Sequence changes in a minibinder against FAD assembly factor SdhE

The starting design was a helical minibinder of 90 residues, modelled lying across a largely helical face of the FAD assembly factor SdhE from Alphaproteobacteria.

Target sequence: MDDLAIRRKRLLYQSRHRGTQEGDLVLGGFASAHLDRLDGEELDQFEALVGQTDADLMDWISGRATVPDGLGGKVFDLLVKFKNILIEH

Starting design: SKKDRKLLKKIKKELEKALKLDFSDKKIRKKTQKKVFKFINDLADIAEKNEEYLKIYYYLGLLFALLENYPDFAKKTIKKIIKKIEKVLS

Backbone model:
């Protein structure tokens, strides 16, 4: 198993085992849909988000707080889109 | 396309079978997760074509996560996915 495959497995596990229901479903669901298709730079972005608290993540995703400059980007935008599609329906 | 519609019909049929399964059984959940992950991979290329395909794709991601830790919610989500597929096929 190559280094990227090991990294994807670890991140998928971490995303599904956040310890909060909202985190497990939002990050876990996002990872289940996207993780195999993220490249190395996108995986860097996702891993940085996985390292944050669920409280902070949900504040940023909802717009209650502004996402820090280092955490914004394509992957954060995709995560926001994922959450919005699930809420709207 | 005709190929895309056949894929969605196949996914709907398999999800209808899944509604009859007992998700309190971990082995059944794991087998279902493998099938759901295959559906995610099969849909990945067409999910970018329009928002309705993307909704189905994202709800399959949610279903995978529910089967991991919150199986009591899985069948409600399966029913939502089936309805979304029916809208696209109608």
């Amino acid at each position: 198993m190559d280094d990227l495959a090991i990294r994807r497995k670890r991140l998928l596990y971490q995303s599904r085992h956040r310890g909060t229901q909202e985190g497990d479903l939002v990050l876990g669901g996002f990872a289940s849909a996207h993780l195999d298709r993220l490249d190395g730079e996108e995986l860097d972005q996702f891993e940085a988000l996985v390292g944050q608290t669920d409280a902070d993540l949900m504040d940023w995703i909802s717009g209650r707080a502004t996402v820090p400059d280092g955490l914004g980007g394509k992957v954060f935008d995709l995560l926001v889109k994922f959450k919005n599609i699930l809420i709207e329906h | 396309s005709k190929k895309d519609r056949k894929l969605l019909k196949k996914i709907k049929k398999e999800l209808e079978k899944a509604l009859k399964l007992d998700f309190s059984d971990k082995k059944i959940r794991k087998k279902t997760q493998k099938k759901v992950f295959k559906f995610i991979n099969d849909l990945a290329d067409i999910a970018e074509k329009n928002e309705e395909y993307l909704k189905i794709y994202y709800y399959l991601g949610l279903l995978f996560a529910l089967l991991e830790n919150y199986p009591d919610f899985a069948k409600k989500t399966i029913k939502k996915i089936i309805k979304k597929i029916e809208k696209v096929l109608s």

Binder helix 3 supplied most of the interface. Its Leu54, Tyr58, Tyr59, Leu62, Ala65 and Leu66 covered a mostly nonpolar surface that included target Leu25, Gly28, Ala33, Phe82, Ile85 and Leu86. At one end, binder Glu68 and the following loop, with Tyr70, met target Arg16, His17, Gln21 and Asp24. At the other, Asp45 of binder helix 2 formed a salt bridge with target Arg37.

All structures, and every rise or fall in binding, came from computation and were not checked by experiment. Each trial was compared with the template, meaning the best design up to that point.

Trial 1. Y58L/G61T lowered predicted affinity sharply. The variant could not be placed reliably on the target. In the template, binder Tyr58 had touched target Ala33, Lys81, Phe82 and Ile85 and hydrogen-bonded to His34, while Gly61 only grazed target Gly29, Ser32 and Ala33. A branched threonine may have been too bulky where the helices approached so closely, but its effect could not be separated from that of replacing the tyrosine.

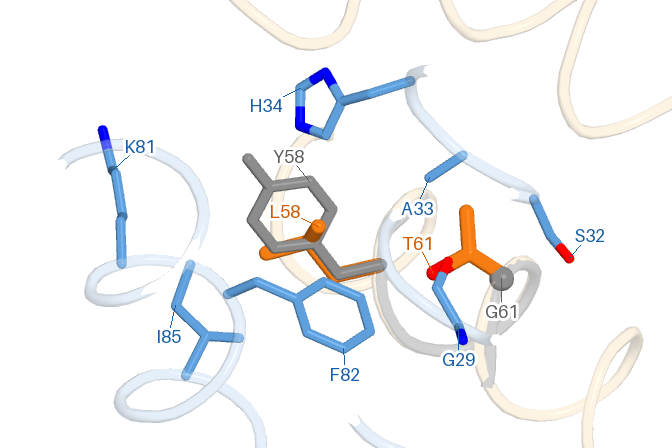
Y58L/G61T laid onto the template's pose near target Gly29, Ser32, Ala33, His34, Phe82 and Ile85, with old side chains in gray, new ones in orange and target residues in blue. Only one of the repeated predictions is pictured each time, with dashes for its possible hydrogen bonds; the discussion ignores those that don't recur across predictions.

Trial 2. With L66D, predicted affinity fell steeply. Binder Leu66 had rested against target Leu25, and the aspartate variant had no dependable binding mode. A carboxylate is costly to remove from water and gains nothing from a leucine neighbor, which probably made it a poor match for this nonpolar spot.

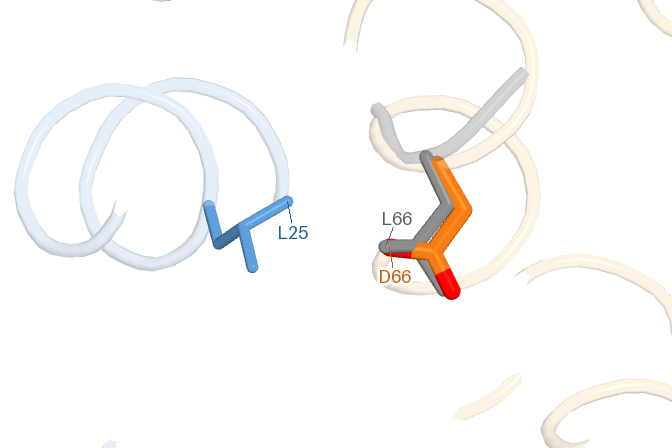
L66D laid onto the template's pose beside target Leu25.

Trial 3. K2G/Y58A brought a fall in predicted affinity. Binder position 2, in helix 1, had no lasting contact with the target as either lysine or glycine. Ala58 still touched target Phe82 and Ile85 but gave up the tyrosine's contacts with Ala33, His34 and Lys81. Nearby, binder Lys55 gained a salt bridge to target Glu88, and binder Tyr59 exchanged contact with target His89 for Ile85. The cost could have come from the lost contacts, from glycine loosening helix 1, or from both.

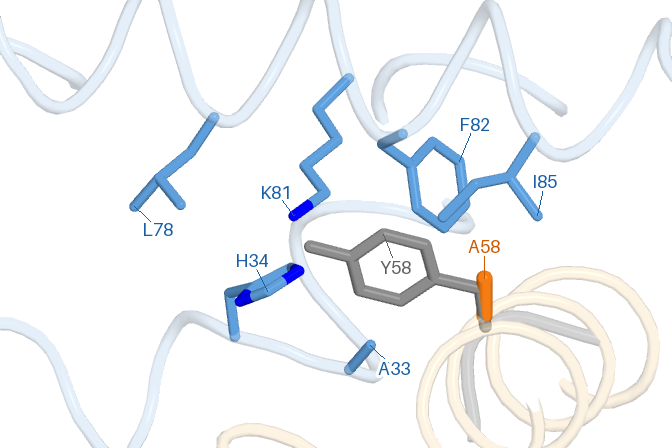
Y58A with target Ala33, His34, Leu78, Lys81, Phe82 and Ile85.

Trial 4. Y57H raised predicted affinity, and the variant became the template. Histidine stayed against target Ala33, although the tyrosine's hydrogen bond to that residue's backbone was not seen in this model. Binder Ile40 came into contact with target Ser32, and binder Tyr58 lost touch with target Lys81. The smaller ring may have let helix 2 settle closer, but the contacts offered no firm explanation.

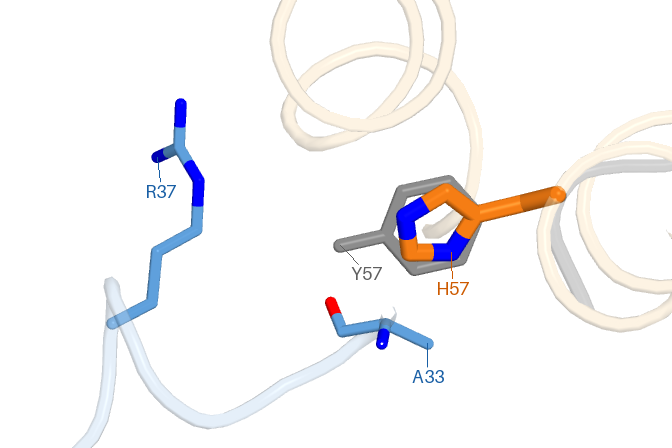
Y57H with target Ala33 and Arg37.

Trial 5. Predicted affinity dropped with F64Q/Y70N. Binder Phe64 had lain against target Arg16 and Ser32, whereas glutamine reached only Ser32, and the template's salt bridge from binder Glu68 to Arg16 disappeared. Binder Tyr70 had contacted target Gln21, Asp24 and Leu25 and hydrogen-bonded to Asp24; asparagine merely brushed Gln21 and Leu25. Both changes replaced a broad aromatic surface with a small amide, and either could have accounted for the loss.

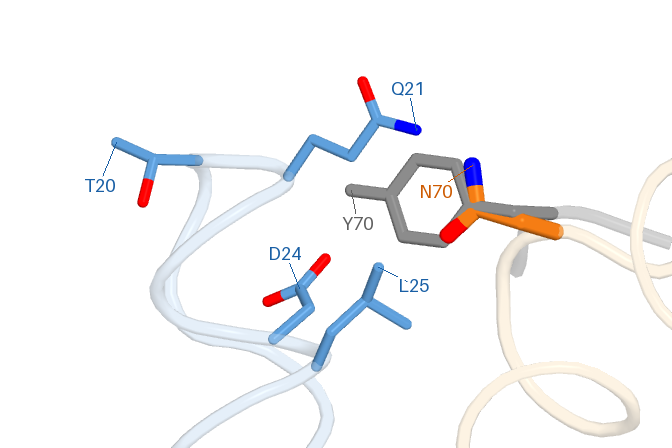
Y70N with target Thr20, Gln21, Asp24 and Leu25.

Trial 6. F64R/E68Q caused a large fall in predicted affinity. Binder Arg64 kept the contact with target Ser32 but put a positive charge close to target Arg16. Binder Gln68 hydrogen-bonded to Arg16, yet lacked the glutamate's salt bridge and its contacts with target His17. Binder Ala65 also left target Leu25, and a new salt bridge from binder Lys55 to target Glu88 did not compensate. Together the changes turned attraction toward Arg16 into likely repulsion, though their separate shares were unknown.

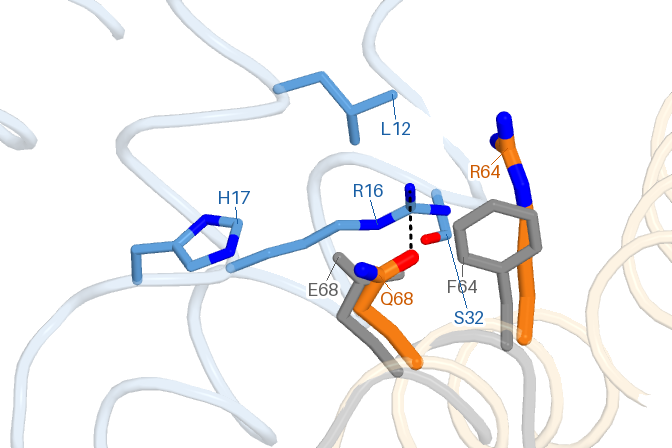
F64R/E68Q with target Leu12, Arg16, His17 and Ser32.

Trial 7. D45W left predicted affinity essentially unchanged, and the template was retained. The salt bridge from binder Asp45 to target Arg37 was lost, and the tryptophan found no steady partner. Binder Asn41, however, gained a hydrogen bond to Arg37. Either this offset the loss, or the salt bridge, lying at the edge of the interface, had contributed little.

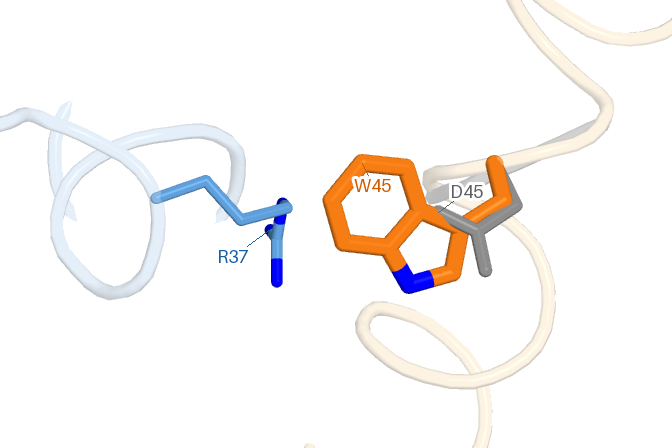
D45W with target Arg37.

Trial 8. After N41V, predicted affinity was far lower. Asparagine and valine alike made only marginal contact with target Asp36 and Arg37, so the local contacts did not explain the size of the effect. The losses appeared along binder helix 3, where Leu54, Ala65 and Glu68 no longer lay against target Lys81, Leu25 and Arg16, respectively. Valine is a mediocre helix former and is nonpolar, and it may have disturbed how helix 2 supported the binding face.

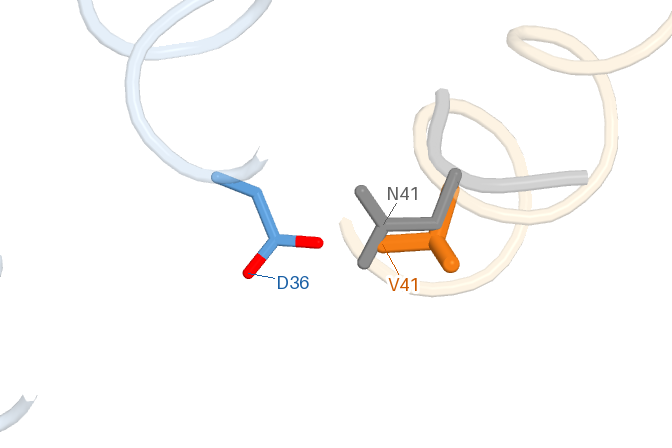
N41V with target Asp36.

Trial 9. A65K sent predicted affinity down sharply. No trustworthy arrangement of the complex emerged. Binder Ala65 had fitted against target Leu25 and Gly28, where the absence of a glycine side chain allows a close approach. A long lysine probably had no room there, and its charge would have been near target Arg16.

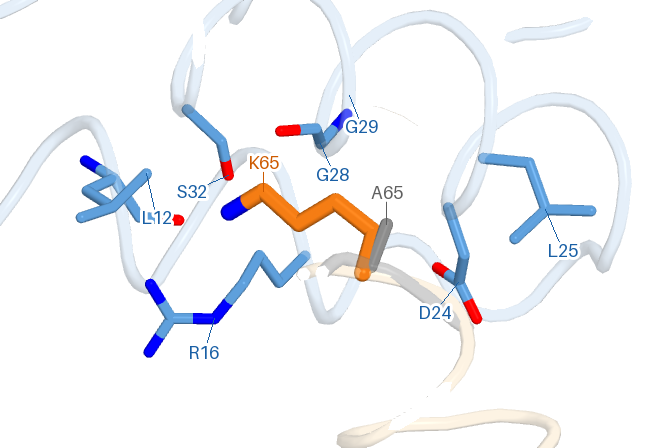
A65K laid onto the template's pose among target Arg16, Asp24, Leu25, Gly28, Gly29 and Ser32.

Trial 10. For Y70Q/K84N, the fall in predicted affinity was large. Binder Gln70 touched target Gln21 and Leu25 and hydrogen-bonded to Gln21, but lost the tyrosine's hold on Asp24. Binder position 84 had no steady target contact in either this template or the variant. Binder Tyr59 lost its hydrogen bond to the backbone of target Leu86, while binder Glu51, Asn69 and Lys80 gained contacts with target Lys81, Asp24 and His89, respectively. Removal of Tyr70 was the more obvious suspect, although an effect of K84N on helix 4 could not be excluded.

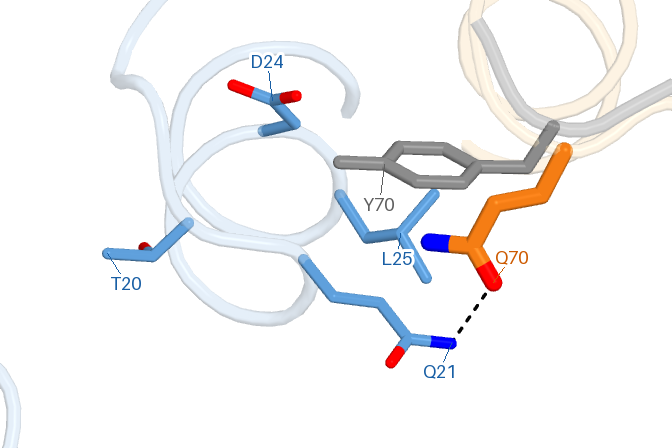
Y70Q with target Thr20, Gln21, Asp24 and Leu25.

Trial 11. Y58A produced a rise in predicted affinity and was carried forward alongside Y57H. As in trial 3, alanine kept target Phe82 and Ile85 and gave up Ala33 and His34. This time binder Glu48 and Glu51 formed salt bridges with target Arg37 and Lys81, respectively, and binder Tyr59 again reached target Ile85. Removing the large ring may have allowed the surrounding residues to seat better. Trial 3 had included K2G and lacked His57, and either difference could explain its opposite outcome.

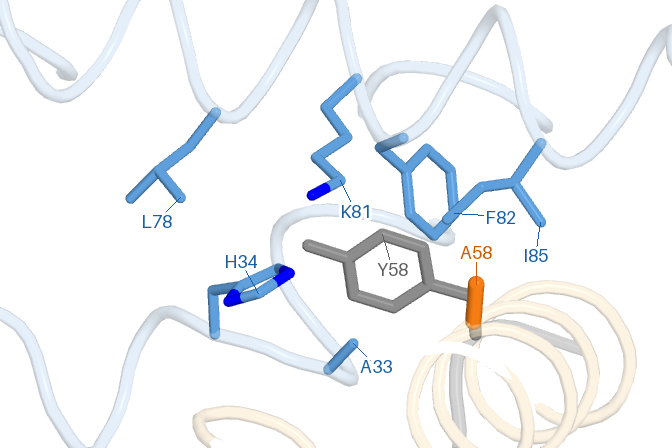
Y58A with target Ala33, His34, Leu78, Lys81, Phe82 and Ile85.

Trial 12. Y70L reduced predicted affinity greatly. Leucine preserved contact with target Gln21 and Leu25 but could not hydrogen-bond to Asp24, which binder Asn69 now touched instead. The salt bridges from binder Glu48 and Glu51 were also lost. This trial isolated position 70, and none of asparagine, glutamine or leucine had kept the bond to Asp24. The site therefore appeared to favor both the ring of tyrosine and the reach of its hydroxyl.

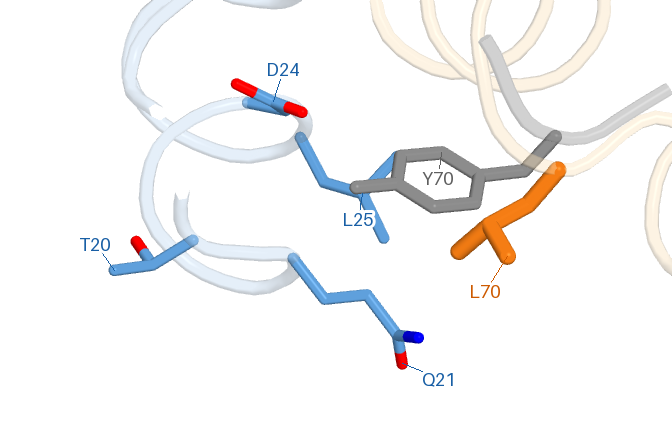
Y70L with target Thr20, Gln21, Asp24 and Leu25.

Trial 13. Predicted affinity fell with G61A. The added methyl group made new contacts with target Gly29, Ala33 and Phe82, and binder Phe37 reached target Ser32. However, the Glu48 and Glu51 salt bridges were lost, as was a hydrogen bond that binder His57 made to the backbone of target Ala33 in this template. Even a methyl group seemed to wedge the surfaces apart, consistent with the crowding suspected for threonine in trial 1. Added local contact did not guarantee a better overall fit.

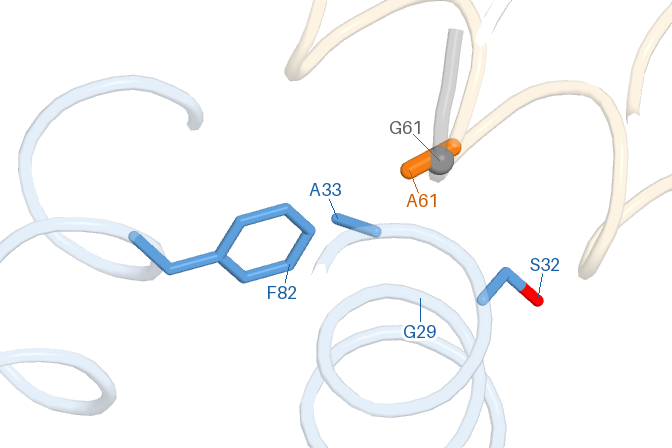
G61A with target Gly29, Ser32, Ala33 and Phe82.

Trial 14. A58W/L62M led to a steep drop in predicted affinity. The position of the variant on the target was too uncertain for its contacts to be read. Binder Ala58 had faced target Phe82 and Ile85, and binder Leu62 had bridged target Leu25 and Leu86. Tryptophan may have overfilled a site where alanine had outperformed tyrosine, but the more flexible methionine could also have contributed.

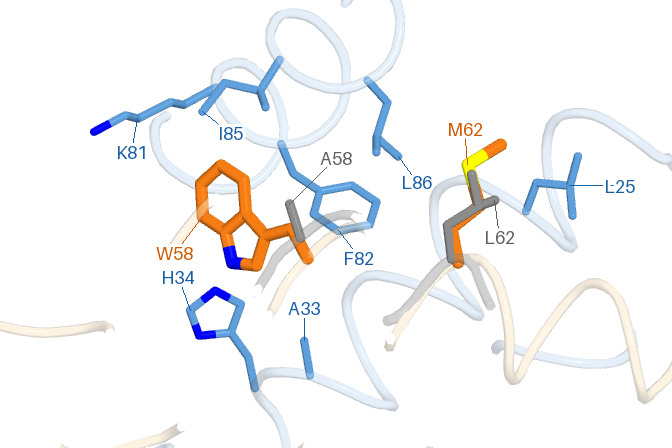
A58W/L62M with target Leu25, Ala33, His34, Phe82, Ile85 and Leu86.

Trial 15. With Y59H/E68D, predicted affinity rose, and both changes entered the template. Binder His59 stayed against target Ile85 and Leu86 without the tyrosine's hydrogen bond to the Leu86 backbone. Binder Glu68 had only skimmed target Arg16 and His17 in the preceding template, whereas the shorter aspartate formed a salt bridge with Arg16. Binder Phe73 gained contact with target Gln21, and binder Asn69 lost its hydrogen bond to the Arg16 backbone. The salt bridge was a plausible source of the gain, but neither change was tested alone.

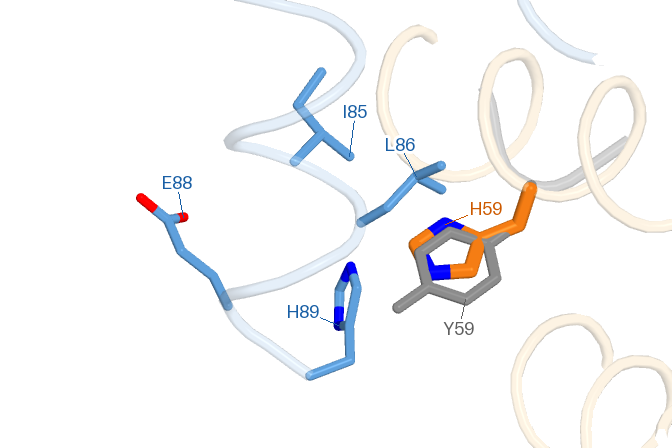
Y59H with target Ile85, Leu86, Glu88 and His89.

Trial 16. K80R made no appreciable difference to predicted affinity and was not adopted. Lys80, in binder helix 4, had rested against target His89, which arginine scarcely reached. The change conserved the positive charge, and this peripheral contact apparently mattered little.

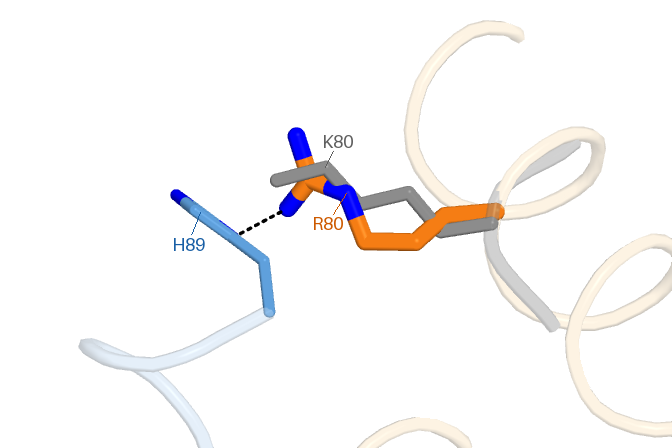
K80R with target His89.

The best design overall was that of trial 15, carrying Y57H/Y58A/Y59H/E68D. Its predicted affinity was far above that of the starting design, and its interface was modelled with confidence.

Final design: SKKDRKLLKKIKKELEKALKLDFSDKKIRKKTQKKVFKFINDLADIAEKNEEYLKIHAHLGLLFALLDNYPDFAKKTIKKIIKKIEKVLS

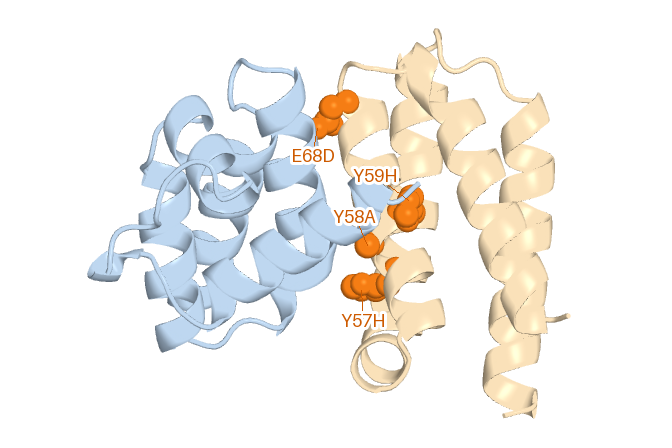
The whole final complex, with the target in pale blue, the binder in pale orange and the side chains that differ from the starting design as orange spheres.

The predictions favored a binder whose helix 3 lay close against the target, with glycine at 61 and alanine at 65 opposite target Gly28, Gly29 and Ala33. Nonpolar Leu54, Ala58, Leu62 and Leu66 suited the surface formed by target Leu25, Phe82, Ile85 and Leu86. Histidine was preferred to tyrosine at 57, and alanine at 58 was beneficial when tested alone in that background; His59 was supported only together with Asp68. Binder Tyr70 was favored for covering target Gln21 and Leu25 while hydrogen-bonding to Asp24. Around the rim, the best model paired binder Asp68, Glu48 and Glu51 with target Arg16, Arg37 and Lys81, respectively, and kept Phe64 beside Arg16, while Asp45 and Lys80 proved replaceable. The predictions argued against added bulk at 61 or 65, an acid facing target Leu25, loss of Tyr70 and valine in place of Asn41. On the weaker evidence of paired changes, they also disfavored tryptophan at 58 and positive charge near target Arg16.